Engineer: The target is a transmembrane protein from Hyphomicrobiales.

Target sequence: MTQLEYDNIFEAITGDPIEAADLTLRSDLVNTLVAIFKERGWKNADIGAALDIPQSRVSELVRGKIAVLSVQKLFGYLAVLGYRFKPSLDGNHHVVCRVEEKQKEAA

Starting binder sequence: MSKKEIFEKIAEVAEEIVKEPSEEKIEKMIELLLQLGGPESHRFVVAFNKAIDEKAPKEELKIILRHFLKNFPEAREAFKGVLPELNN

Modelled complex:
Amino acid sequence: MTQLEYDNIFEAITGDPIEAADLTLRSDLVNTLVAIFKERGWKNADIGAALDIPQSRVSELVRGKIAVLSVQKLFGYLAVLGYRFKPSLDGNHHVVCRVEEKQKEAA
Amino acid sequence: MSKKEIFEKIAEVAEEIVKEPSEEKIEKMIELLLQLGGPESHRFVVAFNKAIDEKAPKEELKIILRHFLKNFPEAREAFKGVLPELNN
Repeated sequence: MTQLEYDNIFEAITGDPIEAADLTLRSDLVNTLVAIFKERGWKNADIGAALDIPQSRVSELVRGKIAVLSVQKLFGYLAVLGYRFKPSLDGNHHVVCRVEEKQKEAA
Repeated sequence: MSKKEIFEKIAEVAEEIVKEPSEEKIEKMIELLLQLGGPESHRFVVAFNKAIDEKAPKEELKIILRHFLKNFPEAREAFKGVLPELNN
């Protein structure tokens, strides 16, 4: 009990660091997707149309039902929306993750 | 609903959960956390969804709530007097 705060709730409730990292990433990706939906003013029908998924799946996504949402699927949704993630090691030995955005329109 | 009102409802539901845990009460907590919003709140949404899936014992639910108060110190006023054991 030398620590009064945890960096991450998932580290506090699971003994497996790989599971904690998985849950953390799923949570962050879902929150990112929800923030994008809010920024774009999308209702659930808009989300379903954009991701080509049924409304039941949209409900699971926006409610954070992560047991049925893998990291692979969540990155897939971001890719459909035009976001690609590129992790790398930079020249100063820092692990970085760059976000590459596709152009939405050529109009 | 104001952020203060959300914290007050969270405290009420937390007391119900600690008294007698149930999936229905945890789902109600998840609804309130979704209304609160933001990345830190969402981590608790995920933690409580996991707790439902694993039928987590009361002591794990208390750990989640205690961590919530560490991350949301402004909620401590609402928890005052209902769950004093979680405020420290």

Analyst: Every structure and binding outcome here is a computational prediction, not a measurement.

Engineer: The first candidate is A47K, in helix 3 of the binder, where alanine only grazes the target's I9, F10 and I13. What does lysine do?

Analyst: Predicted binding is much weaker, so the starting design remains the reference, the best so far. No reliable pose emerges for the candidate. A long, charged side chain probably fits badly against those hydrophobic residues, where it would have to shed water without gaining a partner for its charge.

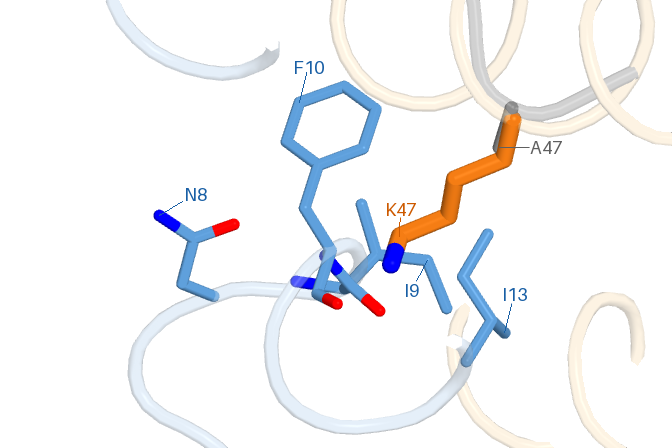
A47K laid onto the earlier design's pose, with the old side chain in gray, the new one in orange and target residues I9, F10 and I13 in blue. Only one of the repeated predictions is pictured each time, with dashes for its possible hydrogen bonds; the discussion ignores those that don't recur across predictions.

Engineer: On the same helix, R43 rests against the target's F10 and forms a salt bridge with its D28. What about R43Q?

Analyst: Predicted binding is about the same, and the reference stays. Glutamine gives up both contacts but meets target I9, while binder K50 reaches target I13. The new packing may offset the losses.

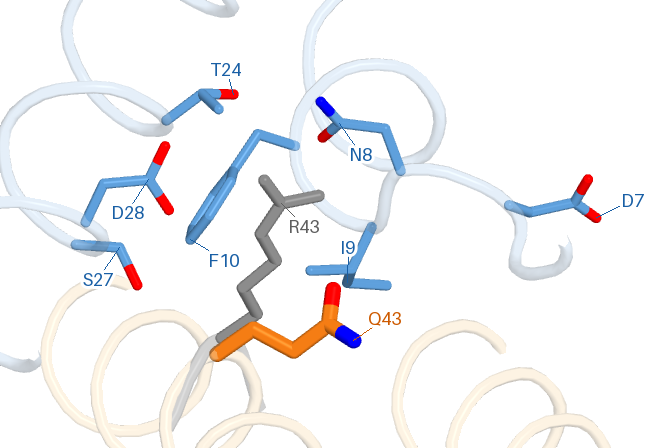
R43Q beside target residues I9, F10 and D28.

Engineer: And R43M, replacing that same arginine next to target F10 and D28?

Analyst: It is a comparable predicted binder, so arginine stays. Methionine lies against target I9 and F10, and binder K50 again meets target I13. The salt bridge seems dispensable when other contacts replace it.

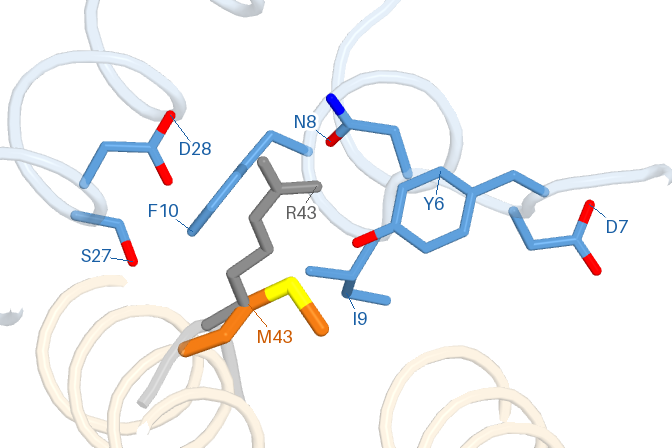
R43M with target residues I9, F10 and D28.

Engineer: In binder helix 4, K70 just brushes the target's L4. How does K70R fare?

Analyst: There is no real change in predicted binding, and it is not carried forward. Arginine settles against target Y6, a contact that apparently adds little.

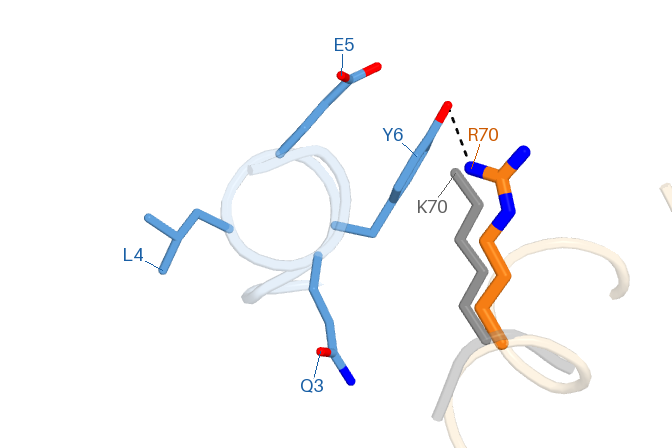
K70R near target residues L4 and Y6.

Engineer: The next candidate pairs L34Y with R43S. L34, in binder helix 2, lightly touches target V62 and R63, and R43 has its contacts with target F10 and D28.

Analyst: This is a poorer predicted binder, and the reference holds. Its pose is too uncertain to read contacts from. Tyrosine could crowd its neighbors, or serine could be too short to replace arginine's packing, but the two effects cannot be separated.

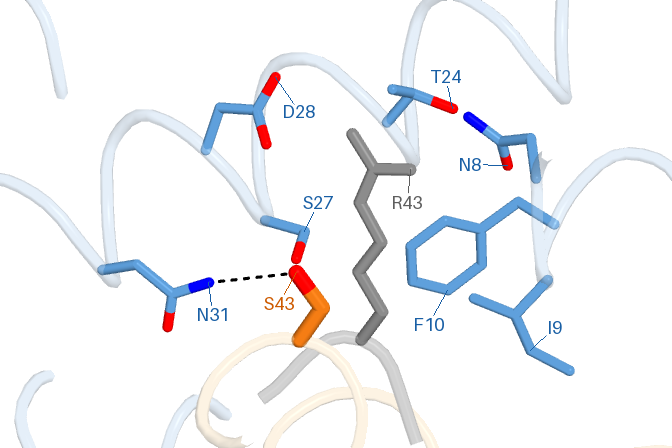
R43S with target residues F10, S27 and D28.

Engineer: G38 sits in a binder loop, just within reach of target N31. What happens with G38S?

Analyst: Predicted binding stays level, and glycine is retained. Serine makes no lasting contact with the target, so its hydroxyl seems to have little to offer here.

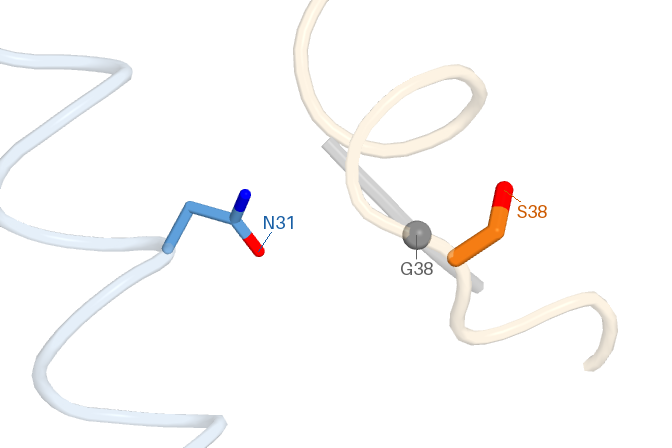
G38S near target residue N31.

Engineer: What about H67N together with G81D? In binder helix 4, H67 leans on target I9, while G81 in helix 5 has no consistent contact with the target.

Analyst: The pair makes predicted binding weaker and is dropped. There is no dependable pose. Losing the histidine ring against target I9 is a plausible cause, though the aspartate might also disturb the binder itself.

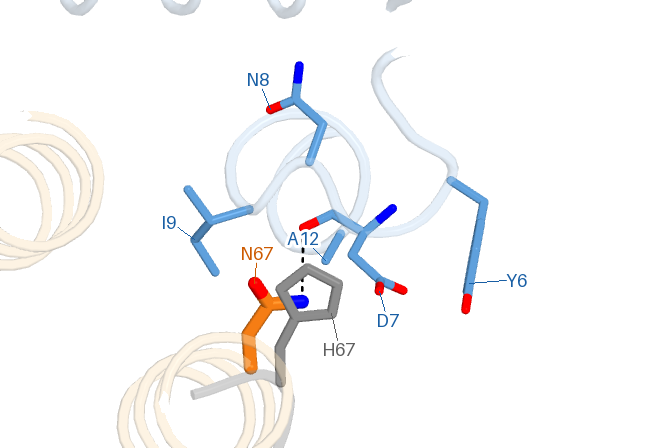
H67N with target residues Y6, I9 and A12.

Engineer: Back in binder helix 3, H42 hydrogen-bonds to the side chain and backbone of target S27, and lies against target S27, V30 and N31. What does H42S do?

Analyst: It gives a better predicted binder, which becomes the reference. Serine keeps the hydrogen bond to the target's S27 backbone and the contact with its N31. The reduced contacts do not explain the gain. Perhaps histidine's polar ring is an awkward fit, despite everything it touches.

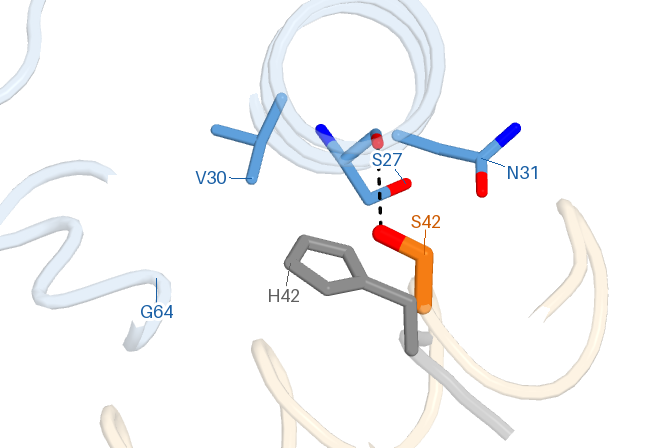
H42S among target residues S27, V30 and N31.

Engineer: On that reference, take L34P with K70G. Binder L34 now rests against target R63, and binder K70 has no stable partner on the target.

Analyst: Predicted binding is far weaker, so neither is kept. Proline makes no sustained contact, and glycine only skims target L4. Binder E27 loses its salt bridges to target R63 and K65, and binder N49 loses a hydrogen bond to the R63 backbone, although binder I64 and H67 gain contacts with target I13 and Y6, respectively. Proline and glycine both tend to destabilize helices, so either could shift how the binder sits.

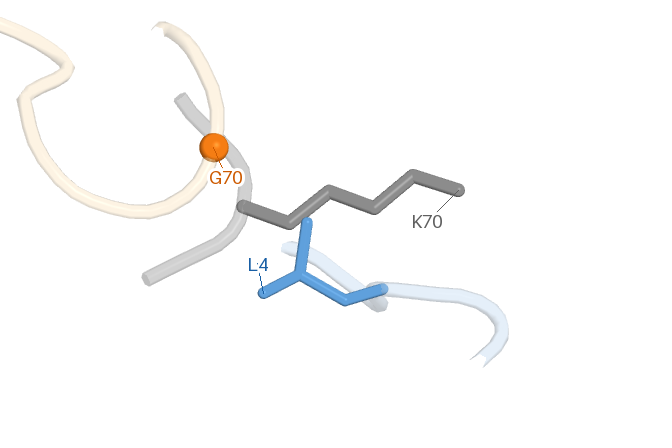
K70G near target residue L4.

Engineer: How does G38S do now that the binder carries S42? The loop glycine still grazes target N31.

Analyst: This time it is a poorer predicted binder, and glycine stays. Serine also just grazes target N31, so the contacts offer no explanation. A substitution that is neutral in one design need not be neutral in a close relative.

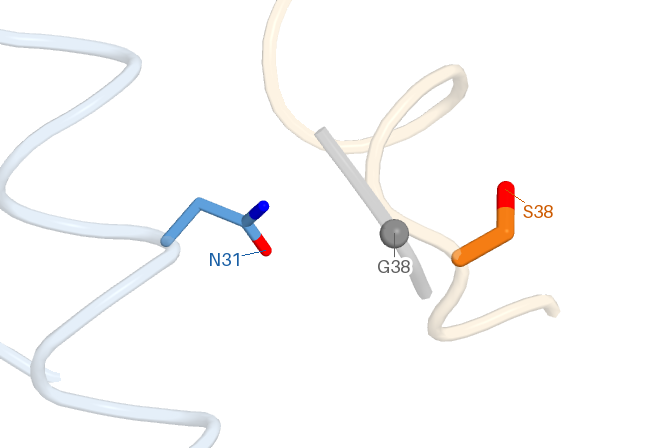
G38S alongside target residue N31.

Engineer: Next come E31D and P39R together. E31, in binder helix 2, forms a salt bridge with target R63, and P39, at the start of helix 3, has a glancing contact with target N31.

Analyst: Predicted binding is stronger, and both join S42 in the reference. Aspartate preserves the bridge to target R63, and arginine lies against target D28. Placing a positive side chain by that acidic residue may help, but neither substitution is seen alone, so the credit belongs to the pair.

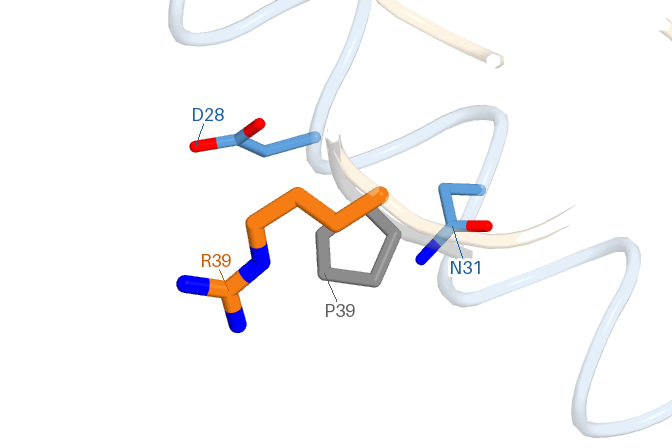
P39R with target residues D28 and N31.

Engineer: Binder S42 still hydrogen-bonds to the target's S27 backbone and touches its N31. What about S42F?

Analyst: That is a better predicted binder and the new reference. Phenylalanine gives up the hydrogen bond and covers target V30, N31 and G64. Binder A47 now nestles against target I9, and binder E54 is no longer close to the like charge of target E19, though binder N49 loses its hydrogen bond to target K65. Since both serine and phenylalanine improve on what they replace, size alone is an unlikely explanation. Nonpolar packing may be worth more here than hydrogen bonding.

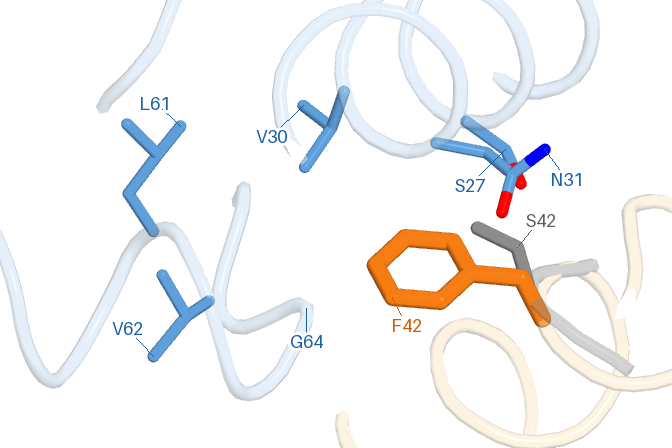
S42F among target residues S27, V30, N31 and G64.

Engineer: With that ring against target V30, N31 and G64, what does F42I change?

Analyst: Very little in predicted binding, so F42 stays. Isoleucine keeps target V30 and N31 but not G64. Hydrogen bonds appear from the backbones of binder R39 and R43 to target N31 and S27, respectively, and from binder N49 to target K65. A branched hydrophobic side chain seems able to stand in for the ring, perhaps helped by those bonds.

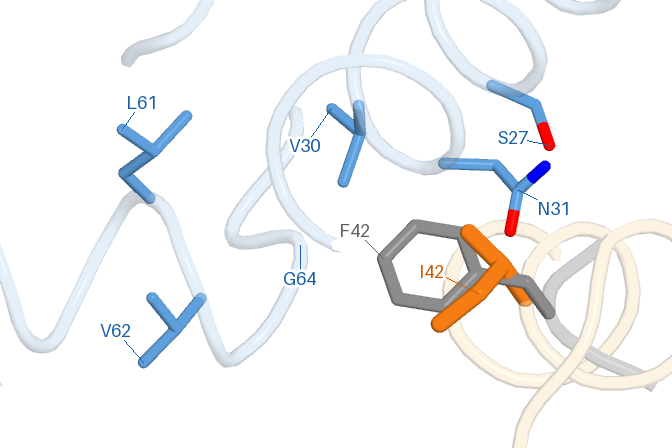
F42I with target residues V30, N31 and G64.

Engineer: What about G38E, at the binder's loop glycine that brushes target N31?

Analyst: It is a much poorer predicted binder and is set aside. Glutamate finds no steady partner. Binder R39 comes off target D28, binder A47 comes off target I9, and binder E54 nears target E19 again, although the R39 backbone and N49 gain hydrogen bonds to target N31 and K65. Since serine also brings no benefit, the loop may prefer glycine's backbone freedom, and a negative charge beside R39 could add to the cost.

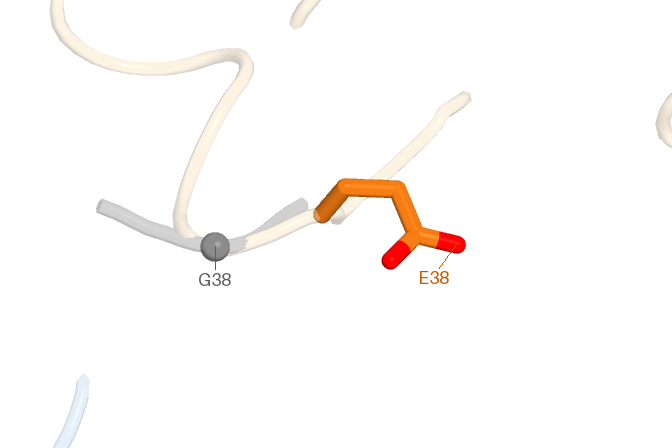
G38E, with no target residue close enough to be drawn.

Engineer: Now E27L with V46A. In binder helix 2, E27 forms salt bridges with target R63 and K65. In helix 3, V46 sits against target F10, S27, G64 and I66.

Analyst: Predicted binding is weaker by a wide margin, and the reference is unchanged. Leucine forms neither bridge and hardly reaches target R63, while alanine retains only target F10 and I66. Charge pairing and packing are lost together, and either or both could be responsible.

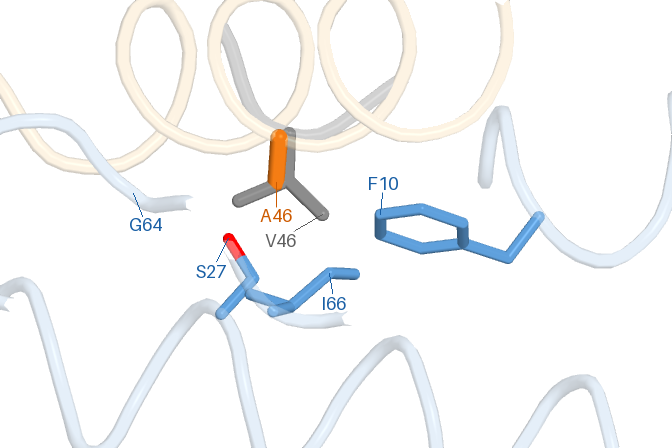
V46A among target residues F10, S27, G64 and I66.

Engineer: In binder helix 4, I64 lies against target I9. How does I64E compare?

Analyst: The candidate is a far poorer predicted binder, so isoleucine stays. Glutamate still touches target I9, which suggests the trouble is chemical: a carboxylate is costly to hold against a hydrocarbon side chain, away from water.

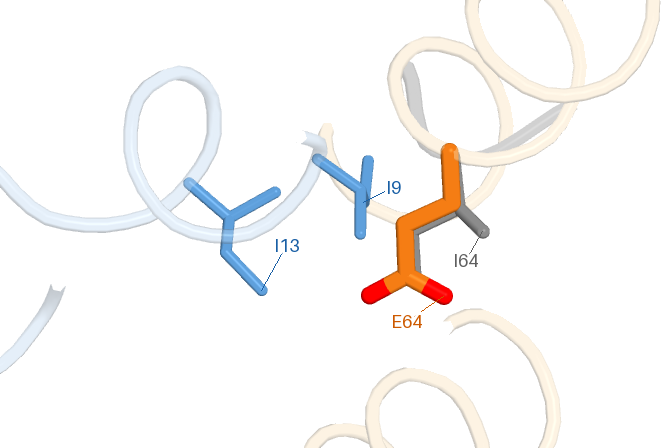
I64E beside target residues I9 and I13.

Engineer: What of R43Y and F44Y together? Binder R43 contacts target F10 and pairs with target D28, and its helix neighbor F44 rests on target I9.

Analyst: Predicted binding is essentially unchanged, and neither is adopted. Y43 lies along target F10, S27 and D28 and hydrogen-bonds to D28, while Y44 keeps target I9. Binder R39 now forms a salt bridge with target D28, and hydrogen bonds to target N31 and K65 appear, but binder V46 and A47 lose their respective contacts with target S27 and I9. The gains and losses may cancel.

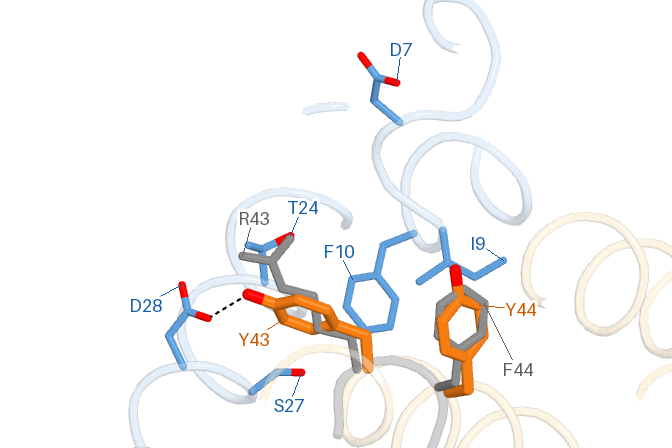
R43Y and F44Y with target residues I9, F10, S27 and D28.

Engineer: And F44I alone, replacing the binder ring that touches target I9?

Analyst: As a predicted binder it is on a par with the reference, which keeps F44. Isoleucine has no persistent target contact, while binder K70 gains a salt bridge with target D7. Either the ring contributes little or that bridge compensates.

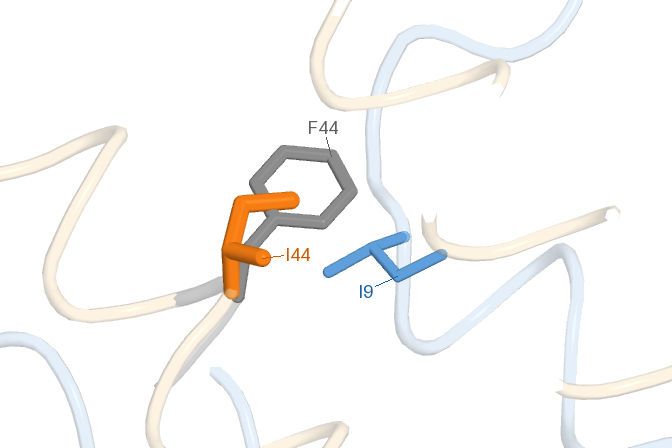
F44I near target residue I9.

Engineer: Which design ranks highest overall?

Analyst: The one carrying E31D, P39R and H42F relative to the start. Its predicted binding is much stronger than the starting design's, and its interface is modelled with confidence.

Final binder sequence: MSKKEIFEKIAEVAEEIVKEPSEEKIEKMIDLLLQLGGRESFRFVVAFNKAIDEKAPKEELKIILRHFLKNFPEAREAFKGVLPELNN

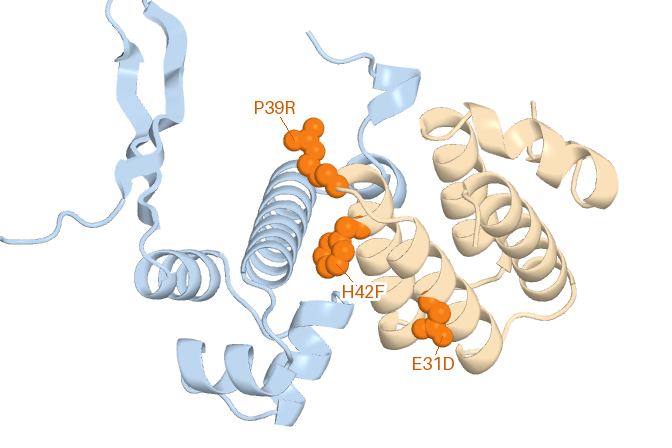
The whole final complex, with the target in pale blue, the binder in pale orange and the side chains that differ from the start as orange spheres.

Engineer: So what does this target want from a binder?

Analyst: The predictions favor nonpolar cover for the target's I9, F10 and I66, with binder helix 3 carrying most of the interface. That means a small residue at binder position 47, a hydrophobic one at 64, and probably V46 and H67, though those two change only in pairs. At binder position 42, facing target V30 and N31, phenylalanine and isoleucine do best.

Around that core, the favored design matches charges. Binder E27 pairs with target R63 and K65, binder D31 with target R63, and binder R39 lies by target D28, though no candidate isolates their separate contributions. Binder N49 adds hydrogen bonds to the backbone of target R63 and G64. Binder positions 43 and 44 are more forgiving: 43 accepts glutamine or methionine, 44 accepts isoleucine, and both accept tyrosine together.

The predictions argue against putting a charge next to target I9 from binder position 47 or 64, against replacing the loop glycine at 38, and against the combination of proline at 34 and glycine at 70 in the helices that support the interface.